# Shaping a minibinder for methionine aminopeptidase

This site on bacterial methionine aminopeptidase poses a problem of mixed chemistry. Built mostly from loops, it sets aromatic rings among charged and polar groups, so a binder must cover nonpolar surface while replacing the hydrogen bonds to water that it displaces.

Target sequence: MINRKSRDEIKRMRHAGHIVALVHKKMREVVEPGISTKELDSIAMKIIKENKATPTFLGYSGFPACICASINEKVVHGIPSETEILKEGDIIAIDVGATYGGMVGESAWSYAVGNISEEKKLLMKATEEALMAGISKMRAGNVLDDISGAVEDVANSYKMGIVRQYGGHGVGHVMHEDPFLFNYRVGDQTLIKSGMVIAIEPMLNLGCDEVVVLDDKWSVVTKDGKPSAHFEHTVLATDGDPILMTTLMD

Starting 90-residue minibinder: DILDPGEFMVFIYIQYFLAARQIFRILERRGMTVDEARRLLDVVEEMIRDVEEILEEAPPGFSGRDELEELLEDLRELKRMIEEFLEENQ

Predicted structure:
Amino acid sequence: MINRKSRDEIKRMRHAGHIVALVHKKMREVVEPGISTKELDSIAMKIIKENKATPTFLGYSGFPACICASINEKVVHGIPSETEILKEGDIIAIDVGATYGGMVGESAWSYAVGNISEEKKLLMKATEEALMAGISKMRAGNVLDDISGAVEDVANSYKMGIVRQYGGHGVGHVMHEDPFLFNYRVGDQTLIKSGMVIAIEPMLNLGCDEVVVLDDKWSVVTKDGKPSAHFEHTVLATDGDPILMTTLMD
Amino acid sequence: DILDPGEFMVFIYIQYFLAARQIFRILERRGMTVDEARRLLDVVEEMIRDVEEILEEAPPGFSGRDELEELLEDLRELKRMIEEFLEENQ
Repeated sequence: MINRKSRDEIKRMRHAGHIVALVHKKMREVVEPGISTKELDSIAMKIIKENKATPTFLGYSGFPACICASINEKVVHGIPSETEILKEGDIIAIDVGATYGGMVGESAWSYAVGNISEEKKLLMKATEEALMAGISKMRAGNVLDDISGAVEDVANSYKMGIVRQYGGHGVGHVMHEDPFLFNYRVGDQTLIKSGMVIAIEPMLNLGCDEVVVLDDKWSVVTKDGKPSAHFEHTVLATDGDPILMTTLMD
Repeated sequence: DILDPGEFMVFIYIQYFLAARQIFRILERRGMTVDEARRLLDVVEEMIRDVEEILEEAPPGFSGRDELEELLEDLRELKRMIEEFLEENQ
């Protein structure tokens, strides 16, 4: 069953999403060569706590940090570390979740570290455009495959690989709820209804689709070693235009 | 210590379960074949075995135990639904 959120739940999710957006606003300011991913994590922790929320990733299935920080060929689930220092030319995907009033908001964004290659610029542009194309289909009366297809069409137009093993998901009281949302067409005719809240999160690769899980059992990297980018919003379906939950209020 | 491999695997299996359940719904809606149901059942049974192994090997006080047990019940329910389809359509 896909949960449809009440008005009160939506208000709390919107507030959680605002807090996540505050973290991303700060990340955009502080991501630069020489900062460690542990420092980024500490900054995220402070903002979430100061806004009377809890970091959803911390302790979720044993995850030891507030953010996932995934550099270059790392797709997702990178663990912040004091020894992992950002370098000129890197791209880093930062995934942030906050729980406010028992409701979750989650958003990921990829950032350039200093001047990056034209290929990495194109990858980030393509992935963000795929996200926005998917979001445009998140409205009552459409089907989940409309979102998945919009993501896939953009990825294909840029000739980017699509990570297939992970996808979007419902969000609410917990981070992962029904439905799973594929980033490519699978024929999913599930109707989108007003009040559904879904994390739409394309993960595109500069090269091939394939990923592997490293020996640490957390890190997911591209099989060919080429960069990956990750963009995500928590999105509310309405009878009209979708509402981005993970943006700044005001 | 803080990062137990078993705890990591719980996070991954939650997403695999959601995907499998969505695939079941897609197939059921469009008319699932017996072969498709059997292949999906094999995938779900493998996930159940993997989760059971993680639970068996997990240390006492493993922080993901409640989540993993809930996931196991959800996987078993999905298995029962696929088996019901097979029984009714074979």

All structures and binding effects here are predicted from modelled interfaces, not measured. Each mutant is made from the incumbent, the best design so far. Substitutions are always in the binder, and the partners they contact are in the target.

## 1. Phe11Arg and Gln15Phe

Loop residue Phe11 rests against the target's Tyr60, His77, His176 and Trp218, while Gln15, in helix 1, only grazes the site. According to the model, these substitutions likely diminish binding greatly.

Arg11 retains only Tyr60, and Phe15 meets Tyr166 and His176. Putting a charge in place of a well-packed ring is plausibly costly, although either substitution could be responsible.

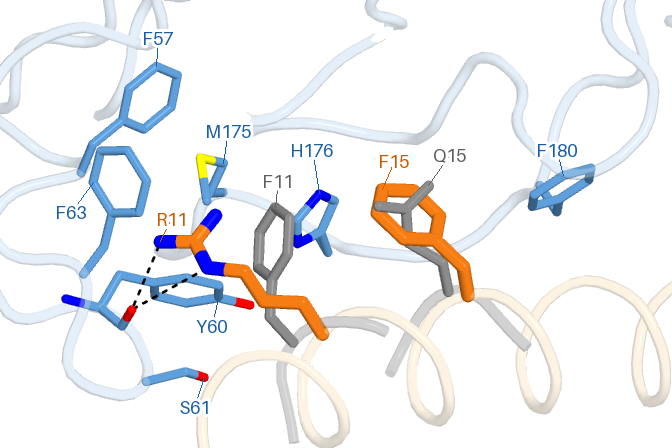
Phe11Arg and Gln15Phe near target Tyr60, His176 and Phe180, with old side chains gray, new ones orange and target residues blue. Each close-up shows one of several predicted models, with close polar atoms joined by dashes; the text follows the consensus of the predictions, so the two can differ.

## 2. Ile2Pro and Phe8Tyr

In the binder's opening loop, Ile2 brushes target Pro64, and Phe8 lies against Lys217 and Trp218. With both replaced, the modelled binder appears to outbind the incumbent, and it takes over.

Pro2 has no stable partner, and Tyr8 only skims Ser61 and Trp218. The contacts do not explain the gain.

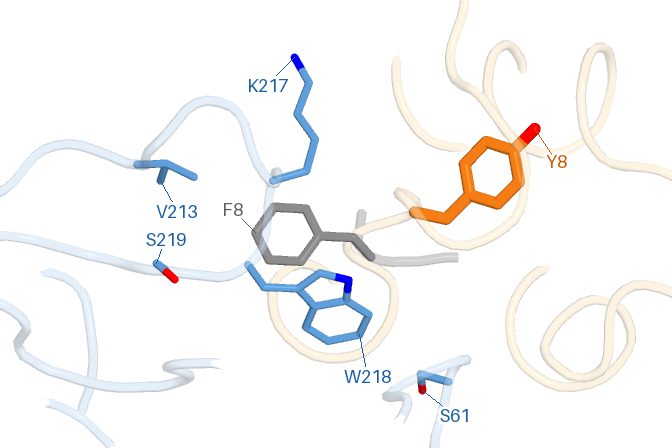
Phe8Tyr beside target Ser61, Lys217 and Trp218.

## 3. Tyr8Met and Gln22Val

Tyr8 is peripheral, whereas Gln22 in helix 1 touches target Phe182 and hydrogen-bonds to Asp188 and Thr190. With these substitutions, the target is predicted to be engaged far worse than by the incumbent.

No reliable binding arrangement emerges. Valine cannot supply glutamine's hydrogen bonds, a possible cause.

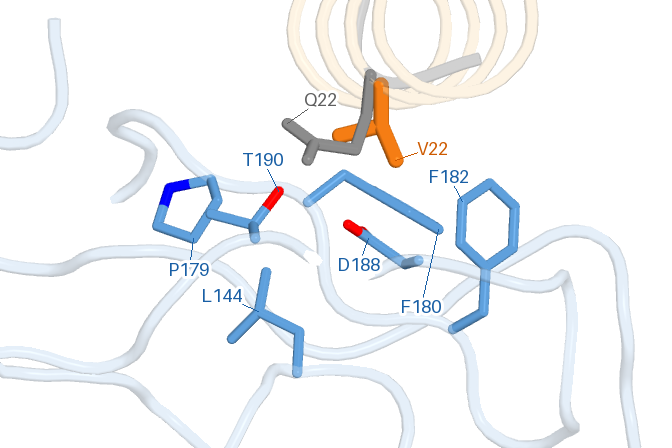
Gln22Val laid onto the earlier pose, near target Phe182, Asp188 and Thr190.

## 4. Ala19Ile, Ile26Leu and Glu67Phe

On helix 1, Ala19 touches target Phe180 and Ile26 touches Asp188. Glu67, in helix 3, hydrogen-bonds to Ser61. Introduced together, the substitutions are a large setback for predicted binding.

The model cannot place this mutant with confidence. Crowding at position 19 or lost hydrogen bonding at 67 may contribute.

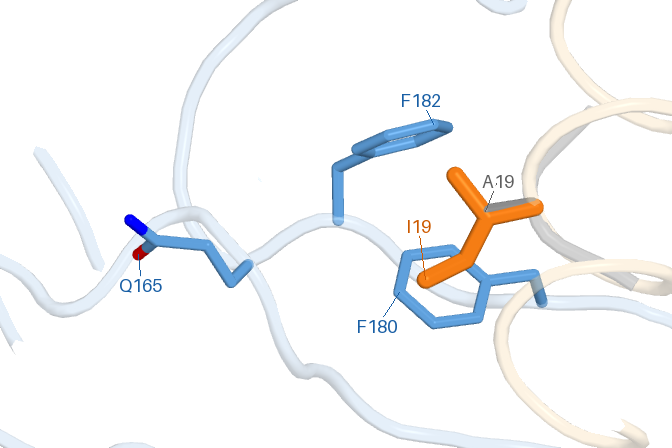
Ala19Ile laid onto the earlier pose, near target Gln165, Phe180 and Phe182.

## 5. Leu3Gln and Ile12Gly

In the opening loop, Leu3 has no steady partner, and Ile12 leans on target Tyr166. The model suggests that this pair likely has little effect on binding, and the incumbent stays.

Gln3 grazes Pro64 and Gly12 scarcely reaches Tyr166. New packing elsewhere, including binder Ile14 against Tyr60, may offset the missing side chain.

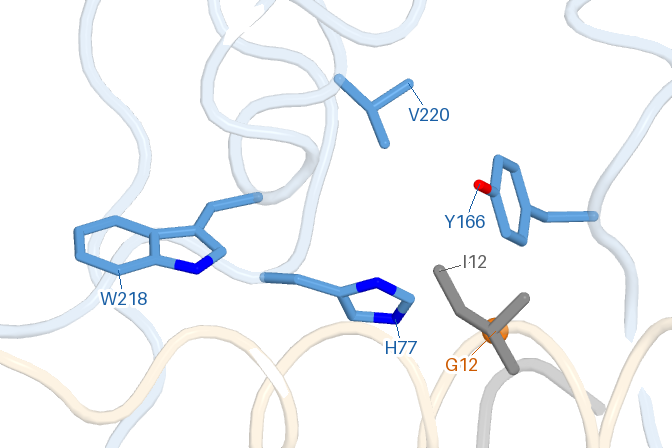
Ile12Gly near target His77, Tyr166 and Trp218.

## 6. Met9Asn, Ile12Met and Arg30Gly

Among these loop residues, Met9 contacts target Lys217, Ile12 contacts Tyr166, and Arg30 has no lasting partner. With the substitutions in place, the binder is predicted to outbind the incumbent, so all three are carried forward.

Asn9 hydrogen-bonds to the Ser61 backbone, and Met12 settles against Trp218. Binder Gln15 gains packing with Tyr166 and a hydrogen bond to the Gly167 backbone. Better anchoring to the target's loops may explain the gain, but no substitution earns sole credit.

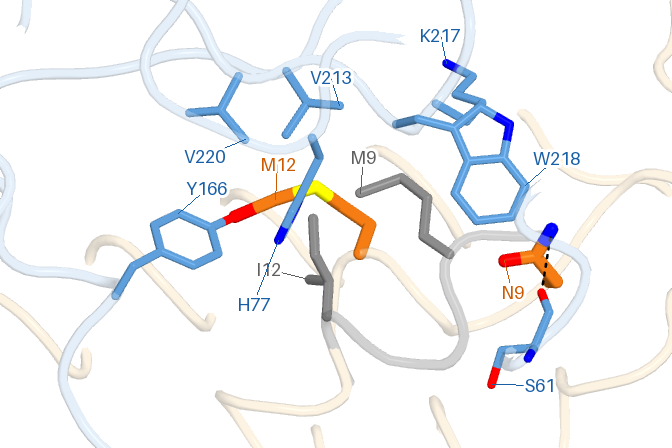
Ile12Met and Met9Asn near target Ser61, Tyr166 and Trp218.

## 7. Met12Tyr, Arg29Gln and Glu36Ser

Met12 touches target Trp218, and Arg29 in helix 1 touches Gln189. Glu36, in helix 2, lies against Val186 and Gly187, near the similarly charged Asp145. In the model, this mutant engages the target worse than the incumbent does.

Tyr12 and Gln29 both add hydrogen bonds, but Ser36 loses contact, the pose shifts, and binder Ile14 leaves Tyr60 and His176. The lost packing may outweigh the new bonds.

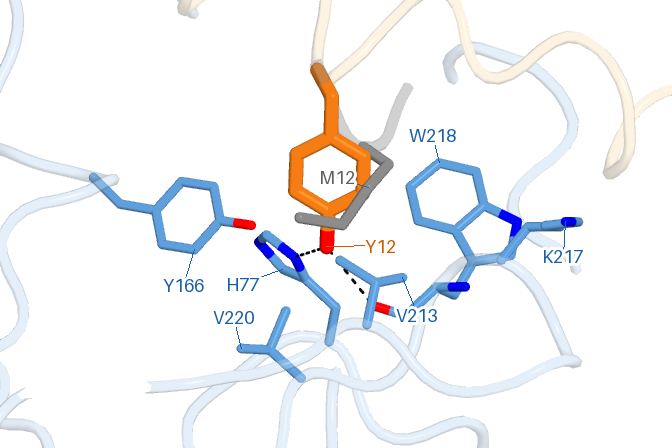
Met12Tyr among target His77, Tyr166, Trp218 and Val220.

## 8. Arg21His, Arg29Val and Arg39Leu

Arg21 in helix 1 and Arg39 in helix 2 form salt bridges with target Asp178 and Glu152, respectively, while Arg29 touches Gln189. Replacing these arginines is a major setback for computed binding.

No dependable pose is found. Leaving the target's carboxylates without their positive partners is a reasonable explanation.

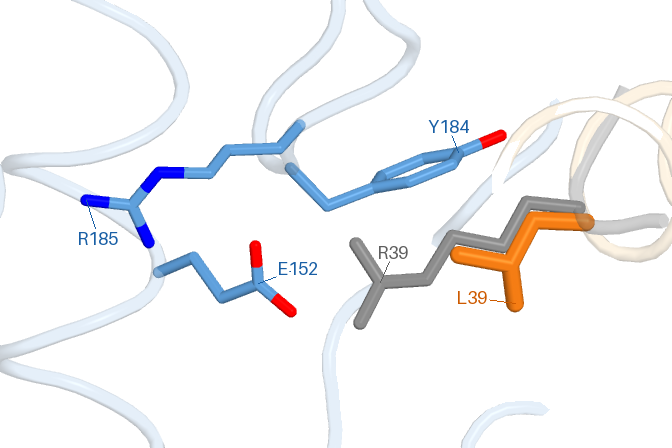
Arg39Leu laid onto the earlier pose, near target Glu152, Tyr184 and Arg185.

## 9. Glu46Ile and Met47Gln

Both helix 2 residues touch target Gln165, and Glu46 also pairs with Arg164 near the acidic Glu210. By the model's account, the substitutions likely leave binding about the same, and they are not kept.

Ile46 still contacts Gln165, which Gln47 only brushes. Binder Asp42 takes over the salt bridge to Arg164, perhaps compensating.

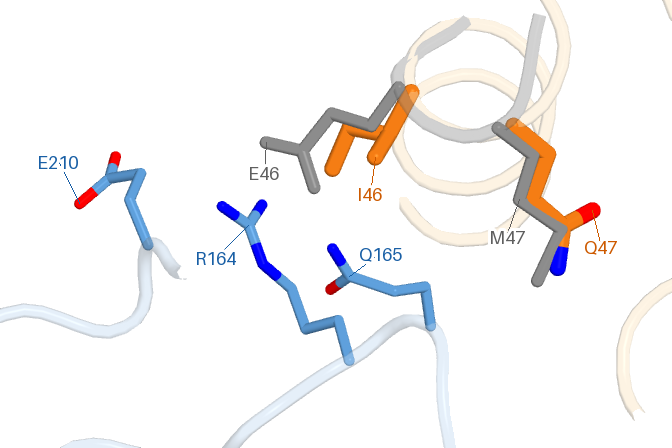
Glu46Ile and Met47Gln near target Arg164, Gln165 and Glu210.

## 10. Gln15Phe, Leu18Gln and Ile26Leu

Along helix 1, Gln15 bonds to the target's Gly167 backbone, Leu18 spans His176, Glu177, Asp178 and Phe180, and Ile26 meets Asp188. So altered, the modelled binder appears to underperform the incumbent by a wide margin.

Phe15 finds aromatic neighbors but cannot make the backbone bond. Gln18 keeps only Phe180, while Leu26 still reaches Asp188. The losses at 15 and 18 seem the likelier causes.

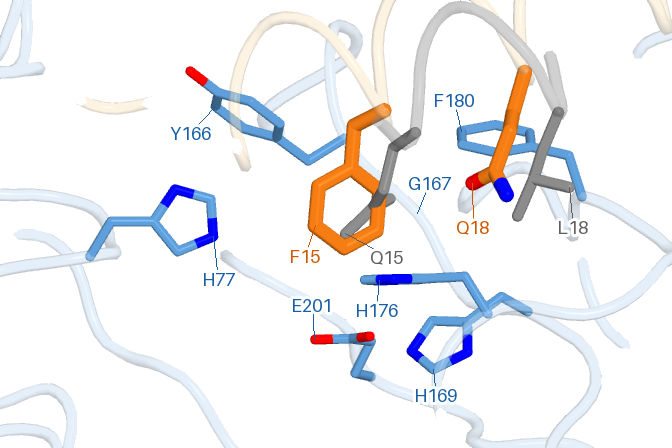
Gln15Phe and Leu18Gln near target Tyr166, Gly167, His176 and Phe180.

## 11. Leu18Asn, Glu36Thr and Arg39Trp

Leu18 covers the target loop around His176, Glu36 meets Val186 and Gly187, and Arg39 holds Glu152, Tyr184 and the Arg185 backbone. With these replaced, predicted engagement of the target is poorer than the incumbent's.

Asn18 retains only Phe180, and Thr36 only Val186. Trp39 lies against Arg164 and Tyr184, which apparently does not repay the lost packing and polar bonds.

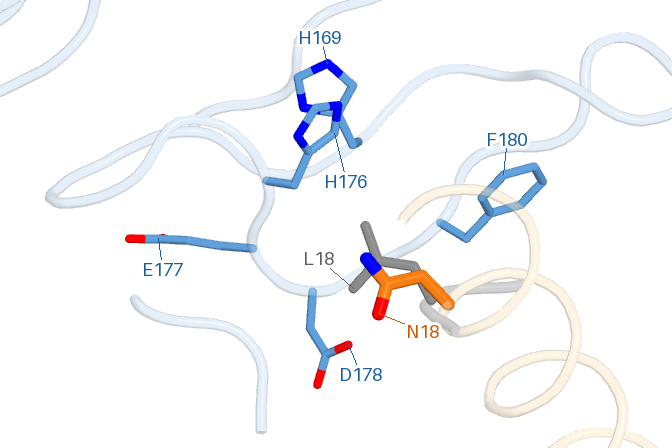
Leu18Asn near target His176, Glu177, Asp178 and Phe180.

## 12. Val10Ile and Glu36Asp

Loop residue Val10 lacks a steady partner, while Glu36 rests on target Val186 and Gly187. Introduced into this binder, the pair is a setback for predicted binding.

Ile10 reaches Ser61, but Asp36 loses contact and the pose shifts. Because aspartate keeps the charge, glutamate's length may be what matters, though Ile10 could also drive the shift.

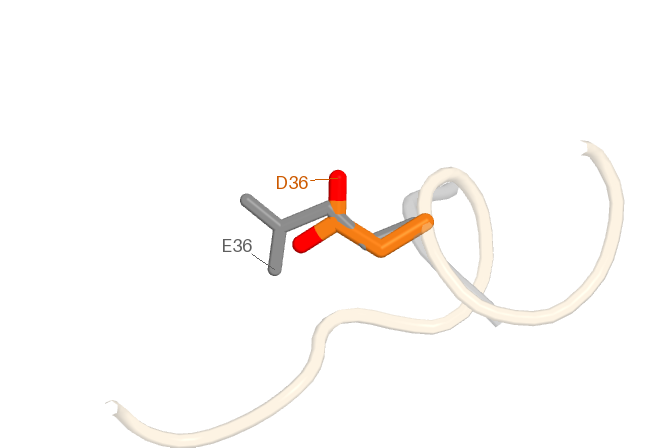
Glu36Asp, with the old binder laid onto the new pose and no target residue close enough to draw.

## 13. Tyr8Trp and Phe11Asn

Tyr8 now has no consistent contact, whereas Phe11 nestles among target Phe57, Tyr60, Ser61, Phe63 and Trp218. The model indicates that these substitutions likely weaken binding sharply.

Trp8 only grazes Ser61. Asn11 hydrogen-bonds to Ser61 and His176 but gives up Phe57 and Phe63 in a shifted pose. As with Phe11Arg, polar chemistry seems a poor substitute for the ring.

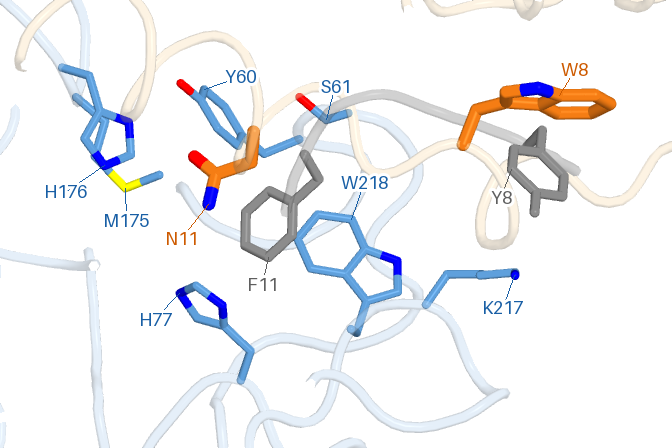
Phe11Asn and Tyr8Trp near target Tyr60, Ser61, His176 and Trp218.

## 14. Leu18Ser, Arg39Ser and Glu46Trp

Leu18 lies across the target's His176 loop, while Arg39 and Glu46 pair with Glu152 and Arg164. With the substitutions in place, the binder is expected to underperform the incumbent.

Ser18 hardly reaches the target, Ser39 hydrogen-bonds to Arg164, and Trp46 covers Arg164, Gln165 and Glu210. These contacts probably fail to replace the leucine's packing and the salt bridge to Glu152.

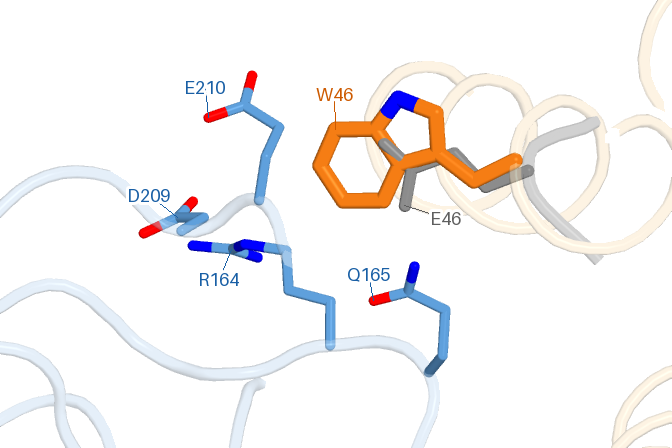
Glu46Trp near target Arg164, Gln165 and Glu210.

## 15. Gln15Met, Ile26Tyr and Glu46His

Gln15 contacts target Tyr166, Gly167 and Phe180, Ile26 touches Asp188, and Glu46 pairs with Arg164. In the prediction, the target is engaged far worse by this mutant than by the incumbent.

Met15 keeps only Phe180, Tyr26 lies on Gly167's distant counterpart Gly187 and on Asp188, and His46 skims Gln165. Since position 46 tolerates isoleucine, suspicion falls more on the lost Gly167 hydrogen bond or the bulkier residue 26.

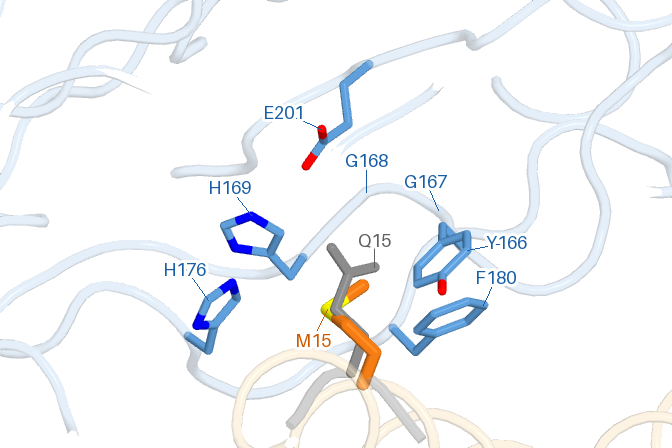
Gln15Met near target Tyr166, Gly167 and Phe180.

## 16. Asn9Leu, Met12Gln and Arg29Ala

Asn9 bonds to the target's Ser61 backbone, Met12 touches Trp218, and Arg29 touches Gln189. Together, the substitutions are roughly neutral for predicted binding, and the incumbent remains.

Leu9 merely brushes Lys217 and Ala29 loses contact. Gln12 hydrogen-bonds to His77 and the Trp218 backbone, which may balance those losses.

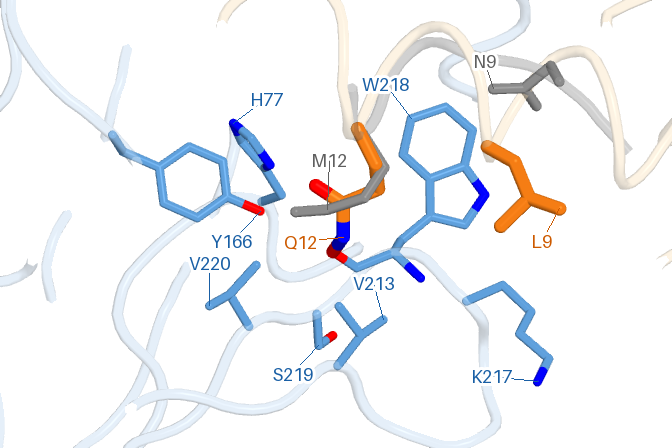
Met12Gln and Asn9Leu near target His77, Lys217 and Trp218.

## 17. Gln15Val and Ile26Tyr

Gln15 reaches past target Tyr166 and Phe180 to the Gly167 backbone, and Ile26 sits against Asp188. According to the model, this pair likely diminishes binding severely.

Neither new residue holds a contact, and the pose shifts. Valine is short, lacks an amide and suits helices poorly, although Tyr26 may share the blame.

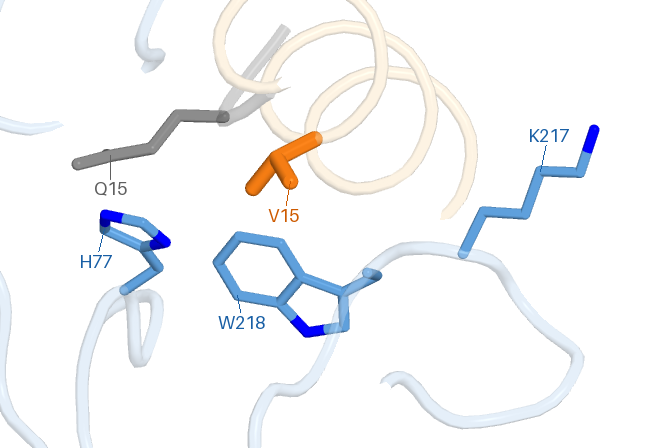
Gln15Val, with the old binder laid onto the new pose, near target His77, Lys217 and Trp218.

## What the target wants from a binder

The best design is mutant 6, carrying Ile2Pro, Phe8Tyr, Met9Asn, Ile12Met and Arg30Gly. It is predicted to bind far better than the starting design, with a confidently modelled interface.

Final sequence: DPLDPGEYNVFMYIQYFLAARQIFRILERGGMTVDEARRLLDVVEEMIRDVEEILEEAPPGFSGRDELEELLEDLRELKRMIEEFLEENQ

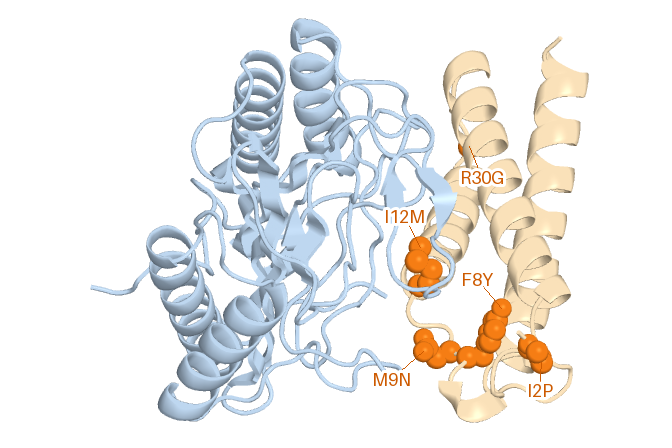
The final complex, with the target pale blue, the binder pale orange and side chains that differ from the start as orange spheres.

Because every mutant combines substitutions, preferences at individual positions are inferences. The predictions favor an aromatic ring at binder position 11 among the target's aromatic residues, glutamine at 15 for the Gly167 backbone, and leucine at 18 across the His176 loop. Around these, they favor a small residue at 19, a hydrogen-bonding amide at 22, glutamate's reach at 36, and arginines at 21 and 39 facing target Asp178 and Glu152. Every mutant that replaces Ile26 fares poorly, though always alongside other suspect changes.

Binder positions 9, 12, 29, 46 and 47 appear more accommodating. The predictions argue against polar residues at 11 or 18, nonpolar residues at 15, and giving up the salt bridges to the target's acids, even in exchange for new contacts.